# Minibinder substitutions against a SoxY-related AACIE arm protein

The target is the SoxY-related AACIE arm protein from Geminicoccus.

Target sequence: MPSEPTPRLAYDRPPLDEVIRAFTNGMAVRTGKVTLDLSPLVENGNAVPVKVTVESPMTEADHVRRIALFNERNPQPDIAVFHLFPGAGRAEVATRMRLATSQKVAAVAEMADGGFWMAEASVVVTLAACIEDLI

Starting binder: PILIIEIRKEESGTTIKYIIKVEGGKFIIEQNKDNIPKPSLDIKEEAAENIKLLLPDKEFTIEFQ

A model of the two together, with the target as the first chain:
Amino acid sequence: MPSEPTPRLAYDRPPLDEVIRAFTNGMAVRTGKVTLDLSPLVENGNAVPVKVTVESPMTEADHVRRIALFNERNPQPDIAVFHLFPGAGRAEVATRMRLATSQKVAAVAEMADGGFWMAEASVVVTLAACIEDLI
Amino acid sequence: PILIIEIRKEESGTTIKYIIKVEGGKFIIEQNKDNIPKPSLDIKEEAAENIKLLLPDKEFTIEFQ
């Protein structure tokens, strides 16, 4: 473990795989069930649309409990967490996110049975002129 | 509630939470009082989009509380 803290002058954050592991409490995460709908090329990194769909009938016996979105390279890895309930007809959610630079985005779904599923997508941000990130 | 959304604000590290419920045939949005004292247009638009995604066959009116 590092014994000496250093100032955060850049994107010094946990890697994406550690962020996911923390969300799942170390449980196995499988690919499948999750569709991450995200343009591979965006002009404006400040308001990037993202939609997540999870294969589920959304019944009491078989539904999505949570959907989490994580980025790879922003200073804060957390984008959003959606909590879903069987009263929903579909497991589909959307938001807009800030992507500081070209990077991966991951969606991780927790199912009612305790299983975790995920998808990843890469985004190229062409006009990510984030003035605050002139390092 | 039919959806709870938690969003991390990078500039403050604060989590904004809103809860979407159905009462009296209307969709009601409750926002965590510790984060934003009044709703913004972006929150209303995001909530409406998610309600439509979750319940595509429903007609709805949104009330913010």

Every structure and binding outcome here comes from computational prediction rather than measurement.

## Trial 1: I2L/R8Y

With I2L/R8Y, predicted binding is about the same, and the starting design remains the current lead. In the binder's first strand, Tyr8 trades arginine's salt bridge to target Asp78 for wider packing against Gln76, Asp78 and Ile79, keeping the backbone hydrogen bond to Ile79. These effects may cancel. Binder position 2 only grazes the target before and after.

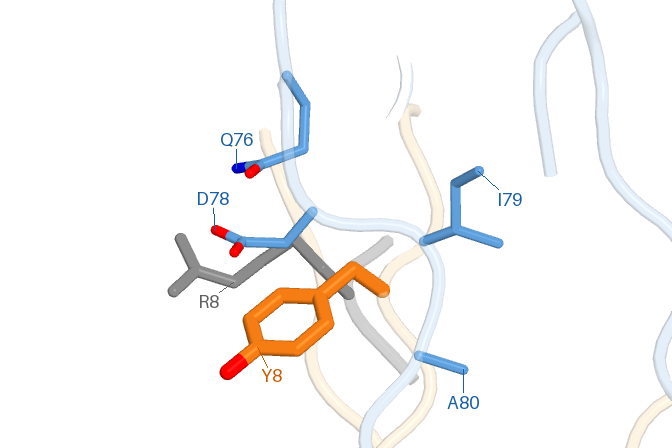
R8Y beside target Gln76, Asp78, Ile79 and Ala80, with the old side chain gray, the new one orange and target residues blue. Throughout, dashed lines are the polar contacts of just the one model drawn; the discussion ignores those that don't recur across predictions.

## Trial 2: I4F/L54F

I4F/L54F makes predicted binding far weaker, leaving no reliable model of the complex. In the current lead, strand residue Ile4 rests against target His83 and Phe85, and helix residue Leu54 against target Ala88. Phenylalanine may be too bulky at either site, but the two effects cannot be separated.

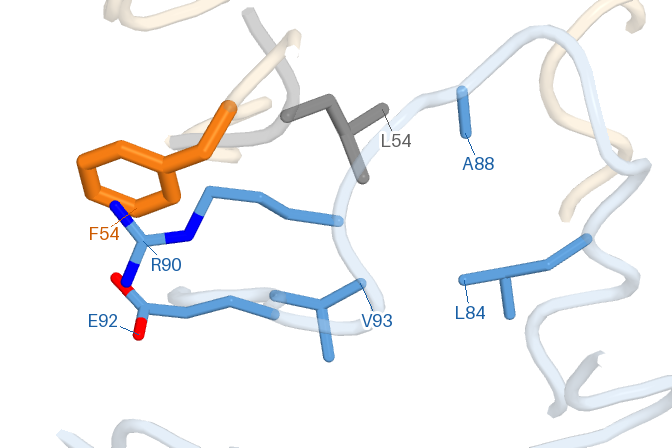
L54F with target Leu84, Ala88, Arg90, Glu92 and Val93.

## Trial 3: I43V

I43V leaves predicted binding essentially unchanged and is not kept. Neither side chain at this helix position touches the target consistently, so losing a methyl group plausibly matters little.

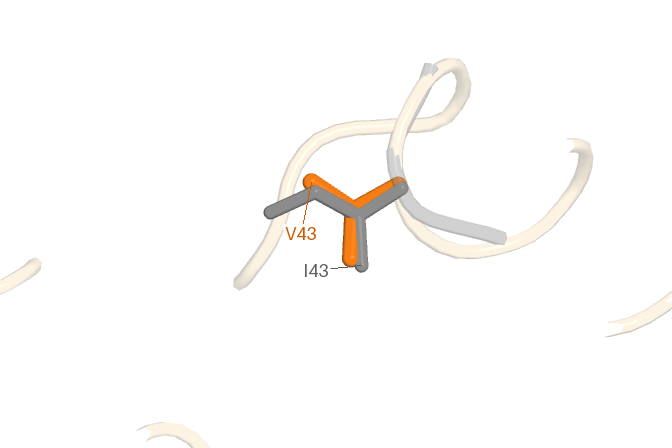
I43V, with no target residue near enough to draw.

## Trial 4: S40G

Predicted binding is stronger with S40G, which becomes the current lead. Binder Ser40 has no steady target contact, and Gly40 only brushes target Arg96, so contacts do not explain the gain. Glycine's backbone freedom may help this loop settle.

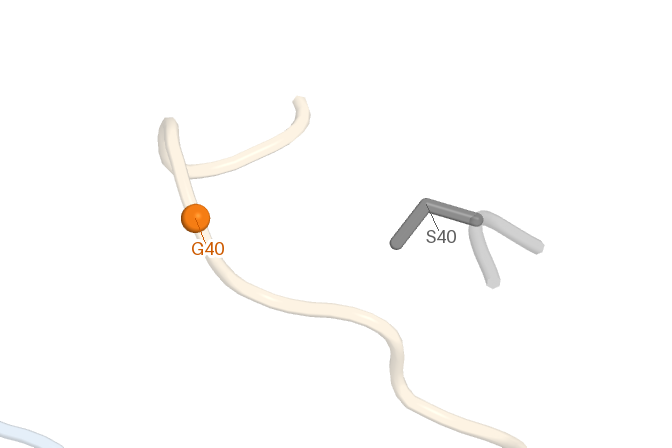
S40G, with the old binder overlaid on the new pose and no target residue near enough to draw.

## Trial 5: E10P

E10P weakens predicted binding and is dropped. Binder loop residue Glu10 forms a hydrogen bond to target Asn74 and a salt bridge to target Arg98. Proline can make neither and simply lies against Arg98, which probably fails to compensate.

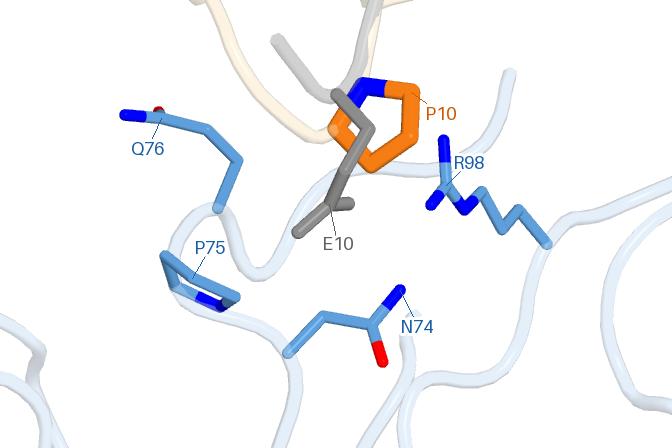
E10P near target Asn74, Pro75, Gln76 and Arg98.

## Trial 6: K9H/E10P

K9H/E10P gives stronger predicted binding, and both substitutions are carried forward. Binder Pro10 now contacts target Asn74 as well as Arg98 and forms a backbone hydrogen bond with Gln76. Since E10P alone is unfavorable, K9H makes the difference in this pairing. Binder His9 hardly reaches the target, so it may act by repositioning the junction of strand and loop.

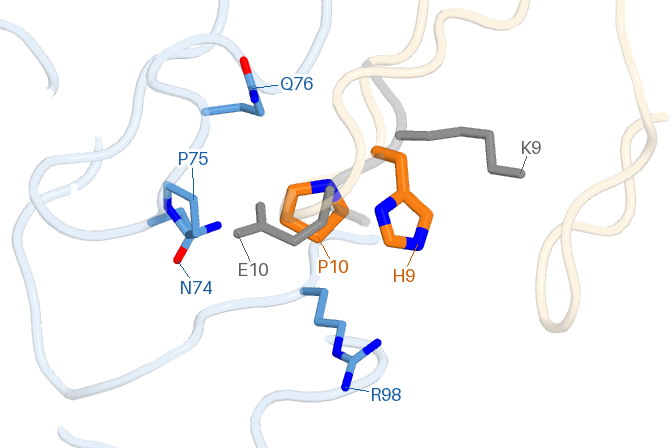
K9H/E10P near target Asn74, Pro75, Gln76 and Arg98.

## Trial 7: P10K

After P10K, predicted binding is weaker, so proline stays. Lysine loses the packing against target Asn74 and Arg98 and the backbone bond to Gln76. Binder Arg8 also loses its backbone bond to target Ile79, suggesting that the rigid proline helps hold this end of the strand.

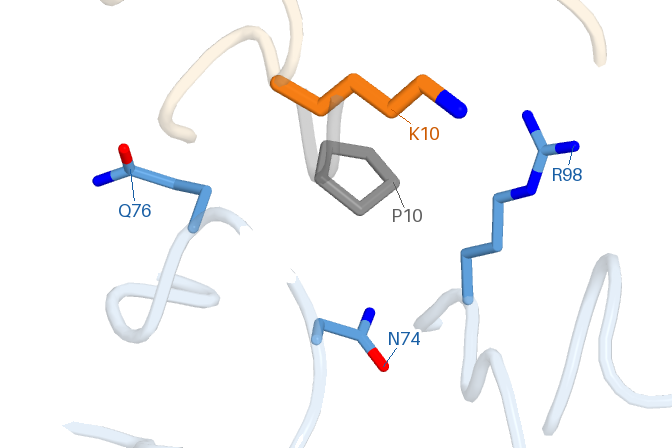
P10K with target Asn74, Gln76 and Arg98.

## Trial 8: E11R/E46Q

E11R/E46Q makes no clear difference to predicted binding, and neither substitution is kept. Binder loop residue Arg11 gains a hydrogen bond from its backbone to target Gln76. On the binder helix, Gln46 loses packing against target Thr95 but retains the hydrogen bond, which apparently needs no negative charge.

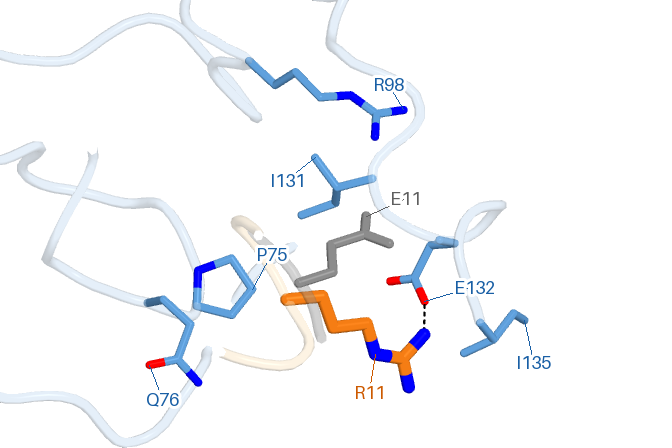
E11R among target Pro75, Gln76, Arg98, Ile131, Glu132 and Ile135.

## Trial 9: E46N/L54Y

Predicted binding is far weaker with E46N/L54Y, and the binder shifts position. Its shorter Asn46 no longer bonds to target Thr95. Its Tyr54 engages target Arg90 and Glu92, but loses leucine's packing against Ala88 and backbone bonds to Gly89 and Arg90. Either substitution could be unseating the helix.

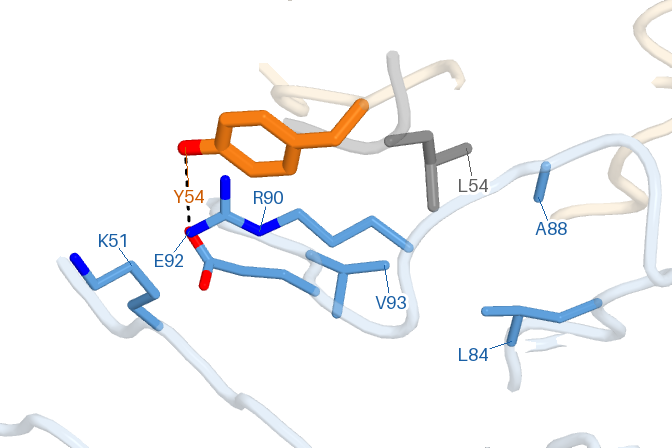
L54Y with target Lys51, Leu84, Ala88, Arg90, Glu92 and Val93.

## Trial 10: N50Q

N50Q strengthens predicted binding and joins the current lead. Binder Asn50 hydrogen-bonds to the backbone of target Ala94. Glutamine, one methylene longer, also reaches the backbone of target Glu92 and lies against Val93, so it seems to span the gap from the helix better. Elsewhere, binder Ile2 gains a backbone bond with target Phe85, while binder Pro10 loses its bond with target Gln76.

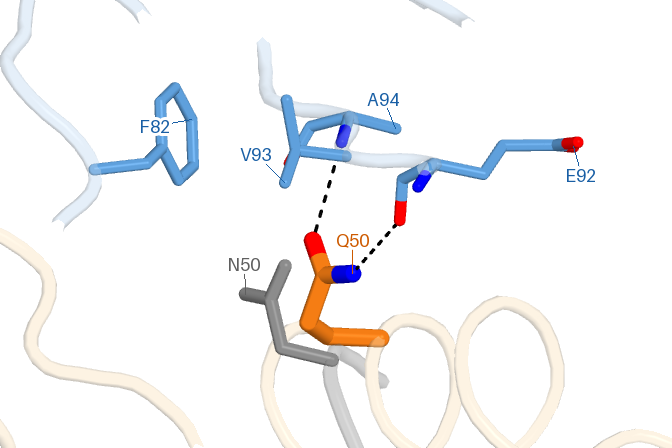
N50Q facing target Phe82, Glu92, Val93 and Ala94.

## Trial 11: L3Y/R8K

L3Y/R8K yields weaker predicted binding and is set aside. Binder Tyr3 keeps leucine's contact with target Leu84 but leaves Phe82, instead touching Ala88 and bonding to the Glu92 backbone. Further along the binder strand, Lys8 lacks arginine's salt bridge to target Asp78 despite its matching charge. Either loss could be responsible.

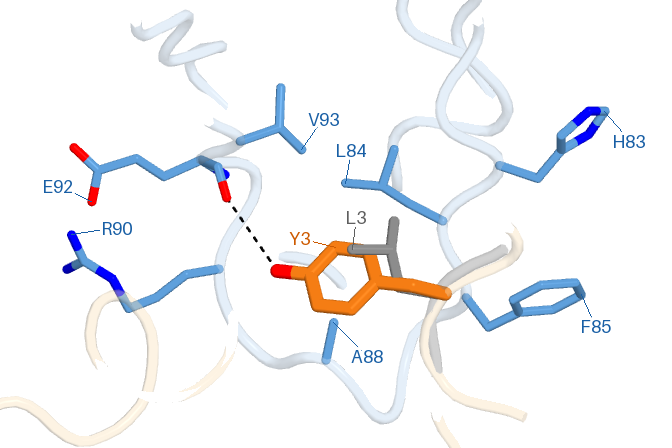
L3Y with target His83, Leu84, Phe85, Ala88, Arg90, Glu92 and Val93.

## Trial 12: L3Y/T61P

With L3Y/T61P, predicted binding is stronger, and both enter the current lead. Here binder Tyr3 covers target Phe82, Leu84 and Val93, a hydrophobic patch suited to an aromatic ring, and binder Arg8 is retained. Binder loop position 61 has no steady target contact before or after. The extra packing is a plausible cause, although Pro61 could contribute indirectly.

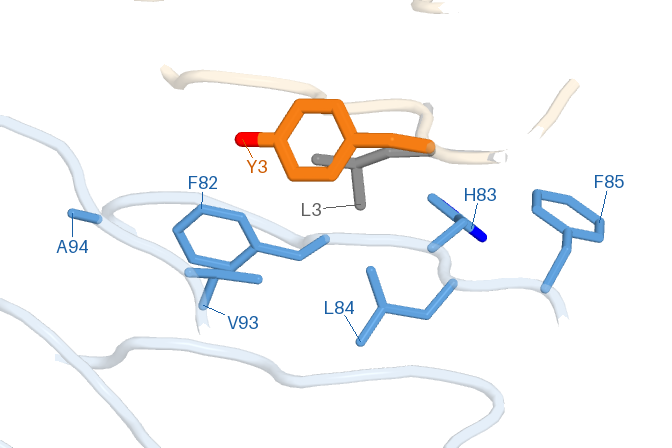
L3Y with target Phe82, His83, Leu84, Phe85, Val93 and Ala94.

## Trial 13: L54V

L54V greatly weakens predicted binding. Valine touches target Arg90 and Glu92, but loses the contact with Ala88 and the backbone bond to Arg90, while binder Tyr3 moves off target Phe82. Being shorter and beta-branched, valine may suit this helix end poorly and disturb the neighboring packing.

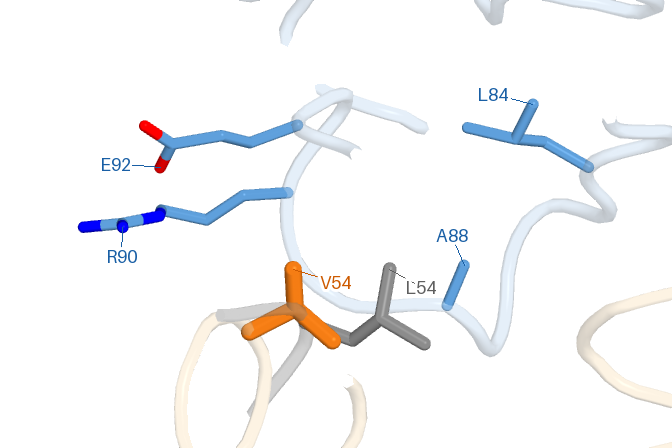
L54V near target Leu84, Ala88, Arg90 and Glu92.

## Trial 14: I5L

I5L gives weaker predicted binding, so the current lead stands. Binder Ile5 contacts target Ala80 and Phe82, whereas leucine reaches only Phe82. The two are the same size, which points to shape and perhaps to isoleucine's preference for strands.

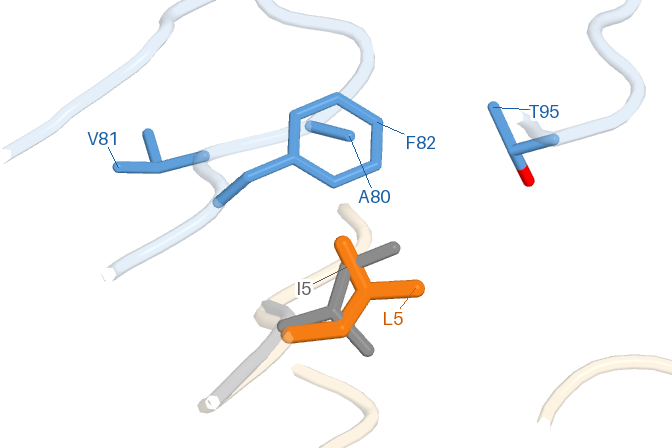
I5L beside target Ala80, Val81, Phe82 and Thr95.

## Trial 15: I5F/E6A

Predicted binding becomes far weaker with I5F/E6A, and the binder cannot be placed confidently. Phenylalanine may crowd the site at target Ala80 and Phe82, while alanine cannot make binder Glu6's side-chain hydrogen bond to target His83. Neither strand substitution can be singled out.

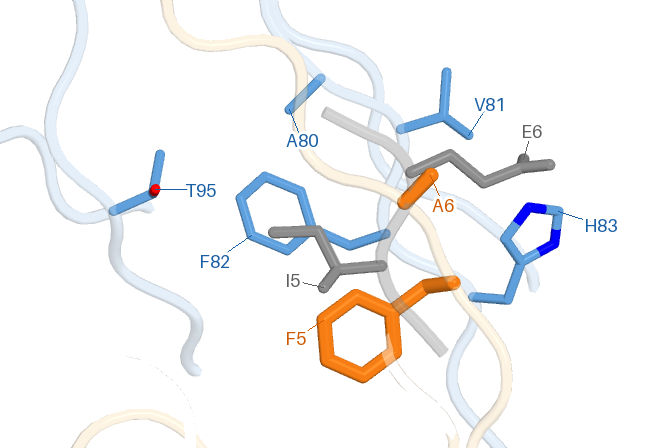
I5F/E6A overlaid on the earlier design's pose, with target Ala80, Val81, Phe82, His83 and Thr95.

## Trial 16: P1E/I4L

P1E/I4L leads to much weaker predicted binding, without a dependable pose. Binder Pro1 and Ile4 both rest on target Phe85 in the current lead. A charge at the terminus, altered branching in the strand, or both may spoil that nonpolar contact.

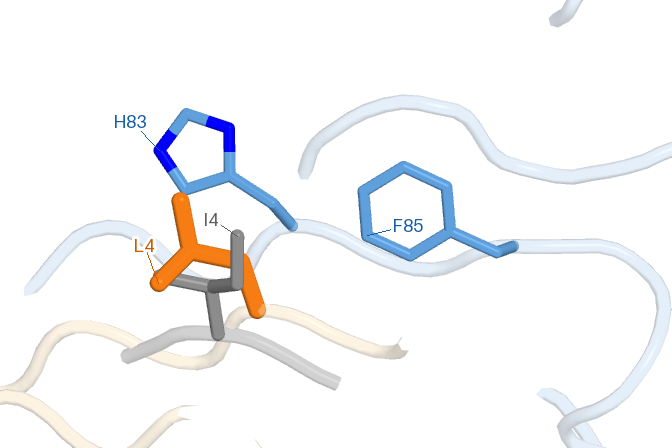
I4L overlaid on the earlier design's pose, with target His83 and Phe85.

## Trial 17: I4S/E46T

For I4S/E46T, predicted binding is far weaker and the binder's placement uncertain. Small, polar serine would offer little of isoleucine's packing against target His83 and Phe85. Threonine may be too short to reach target Thr95 from the helix. Either could account for the result.

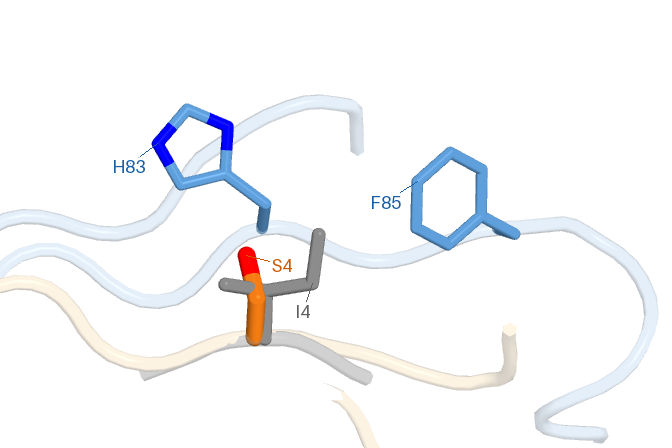
I4S beside target His83 and Phe85.

## Trial 18: E6R

E6R makes predicted binding much weaker, and no trustworthy pose emerges. Binder Glu6 pairs with the backbone of target Val81 and hydrogen-bonds to His83. Arginine is longer, oppositely charged and a hydrogen-bond donor, so it is probably a poor partner for that histidine.

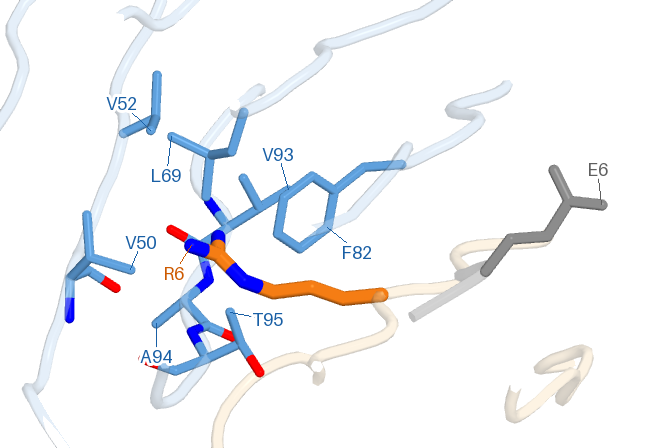
E6R overlaid on the earlier design's pose, with target Val50, Val52, Leu69, Phe82, Val93, Ala94 and Thr95.

## Trial 19: L54E

With L54E, predicted binding is far weaker, and the complex cannot be modelled with confidence. Glutamate would put a charge where leucine meets target Ala88, near the acidic Glu92. Together with the valine result, this suggests that both leucine's nonpolar character and its shape matter.

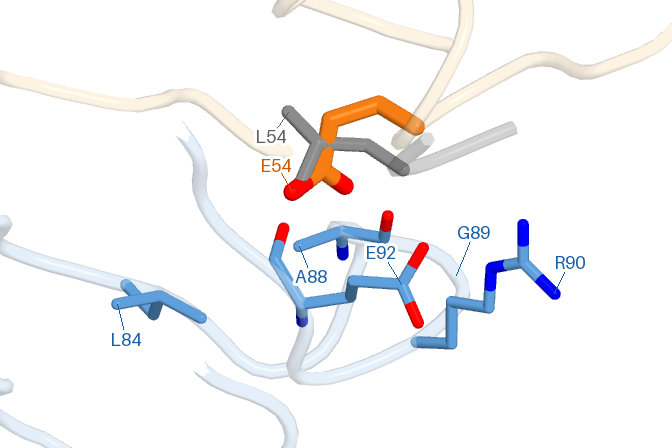
L54E near target Leu84, Ala88, Gly89, Arg90 and Glu92.

## The final design and what the target favors

The best design comes from trial 12 and carries L3Y/K9H/E10P/S40G/N50Q/T61P. Its predicted binding is far stronger than the starting binder's, and its interface is confidently modelled.

Final binder: PIYIIEIRHPESGTTIKYIIKVEGGKFIIEQNKDNIPKPGLDIKEEAAEQIKLLLPDKEFPIEFQ

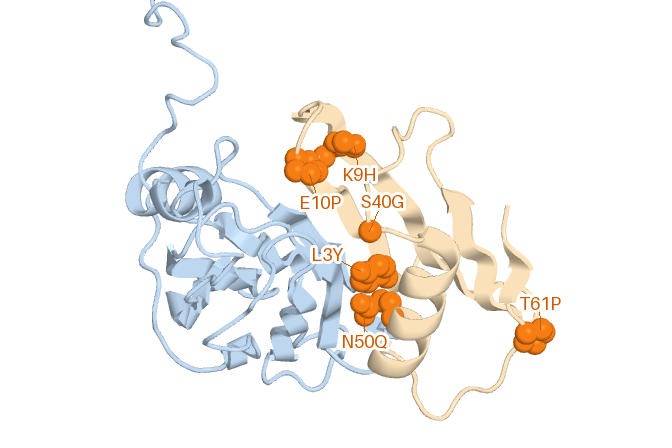
The final complex, with the target pale blue, the binder pale orange and side chains that differ from the start as orange spheres.

The predictions favor a binder strand whose positions 2, 4, 6 and 8 pair with the backbone of target Phe85, His83, Val81 and Ile79. Along it, they favor isoleucine at 4 and 5 for nonpolar packing, Glu6 toward target His83, and Tyr3 when it lies over target Phe82, Leu84 and Val93. Binder Arg8 supplies a salt bridge to target Asp78, although a variant with tyrosine there fares similarly.

On the binder helix, they favor a long polar side chain at 46 for target Thr95, glutamine at 50 to reach the target backbone, and leucine at 54 against target Ala88. In the binder loops, Gly40 helps, as does Pro10 when paired with His9.

The predictions argue against arginine at 6, leucine at 5, lysine at 10 and replacing Leu54. Changing Ile4 also looks risky, although each such trial includes a second substitution.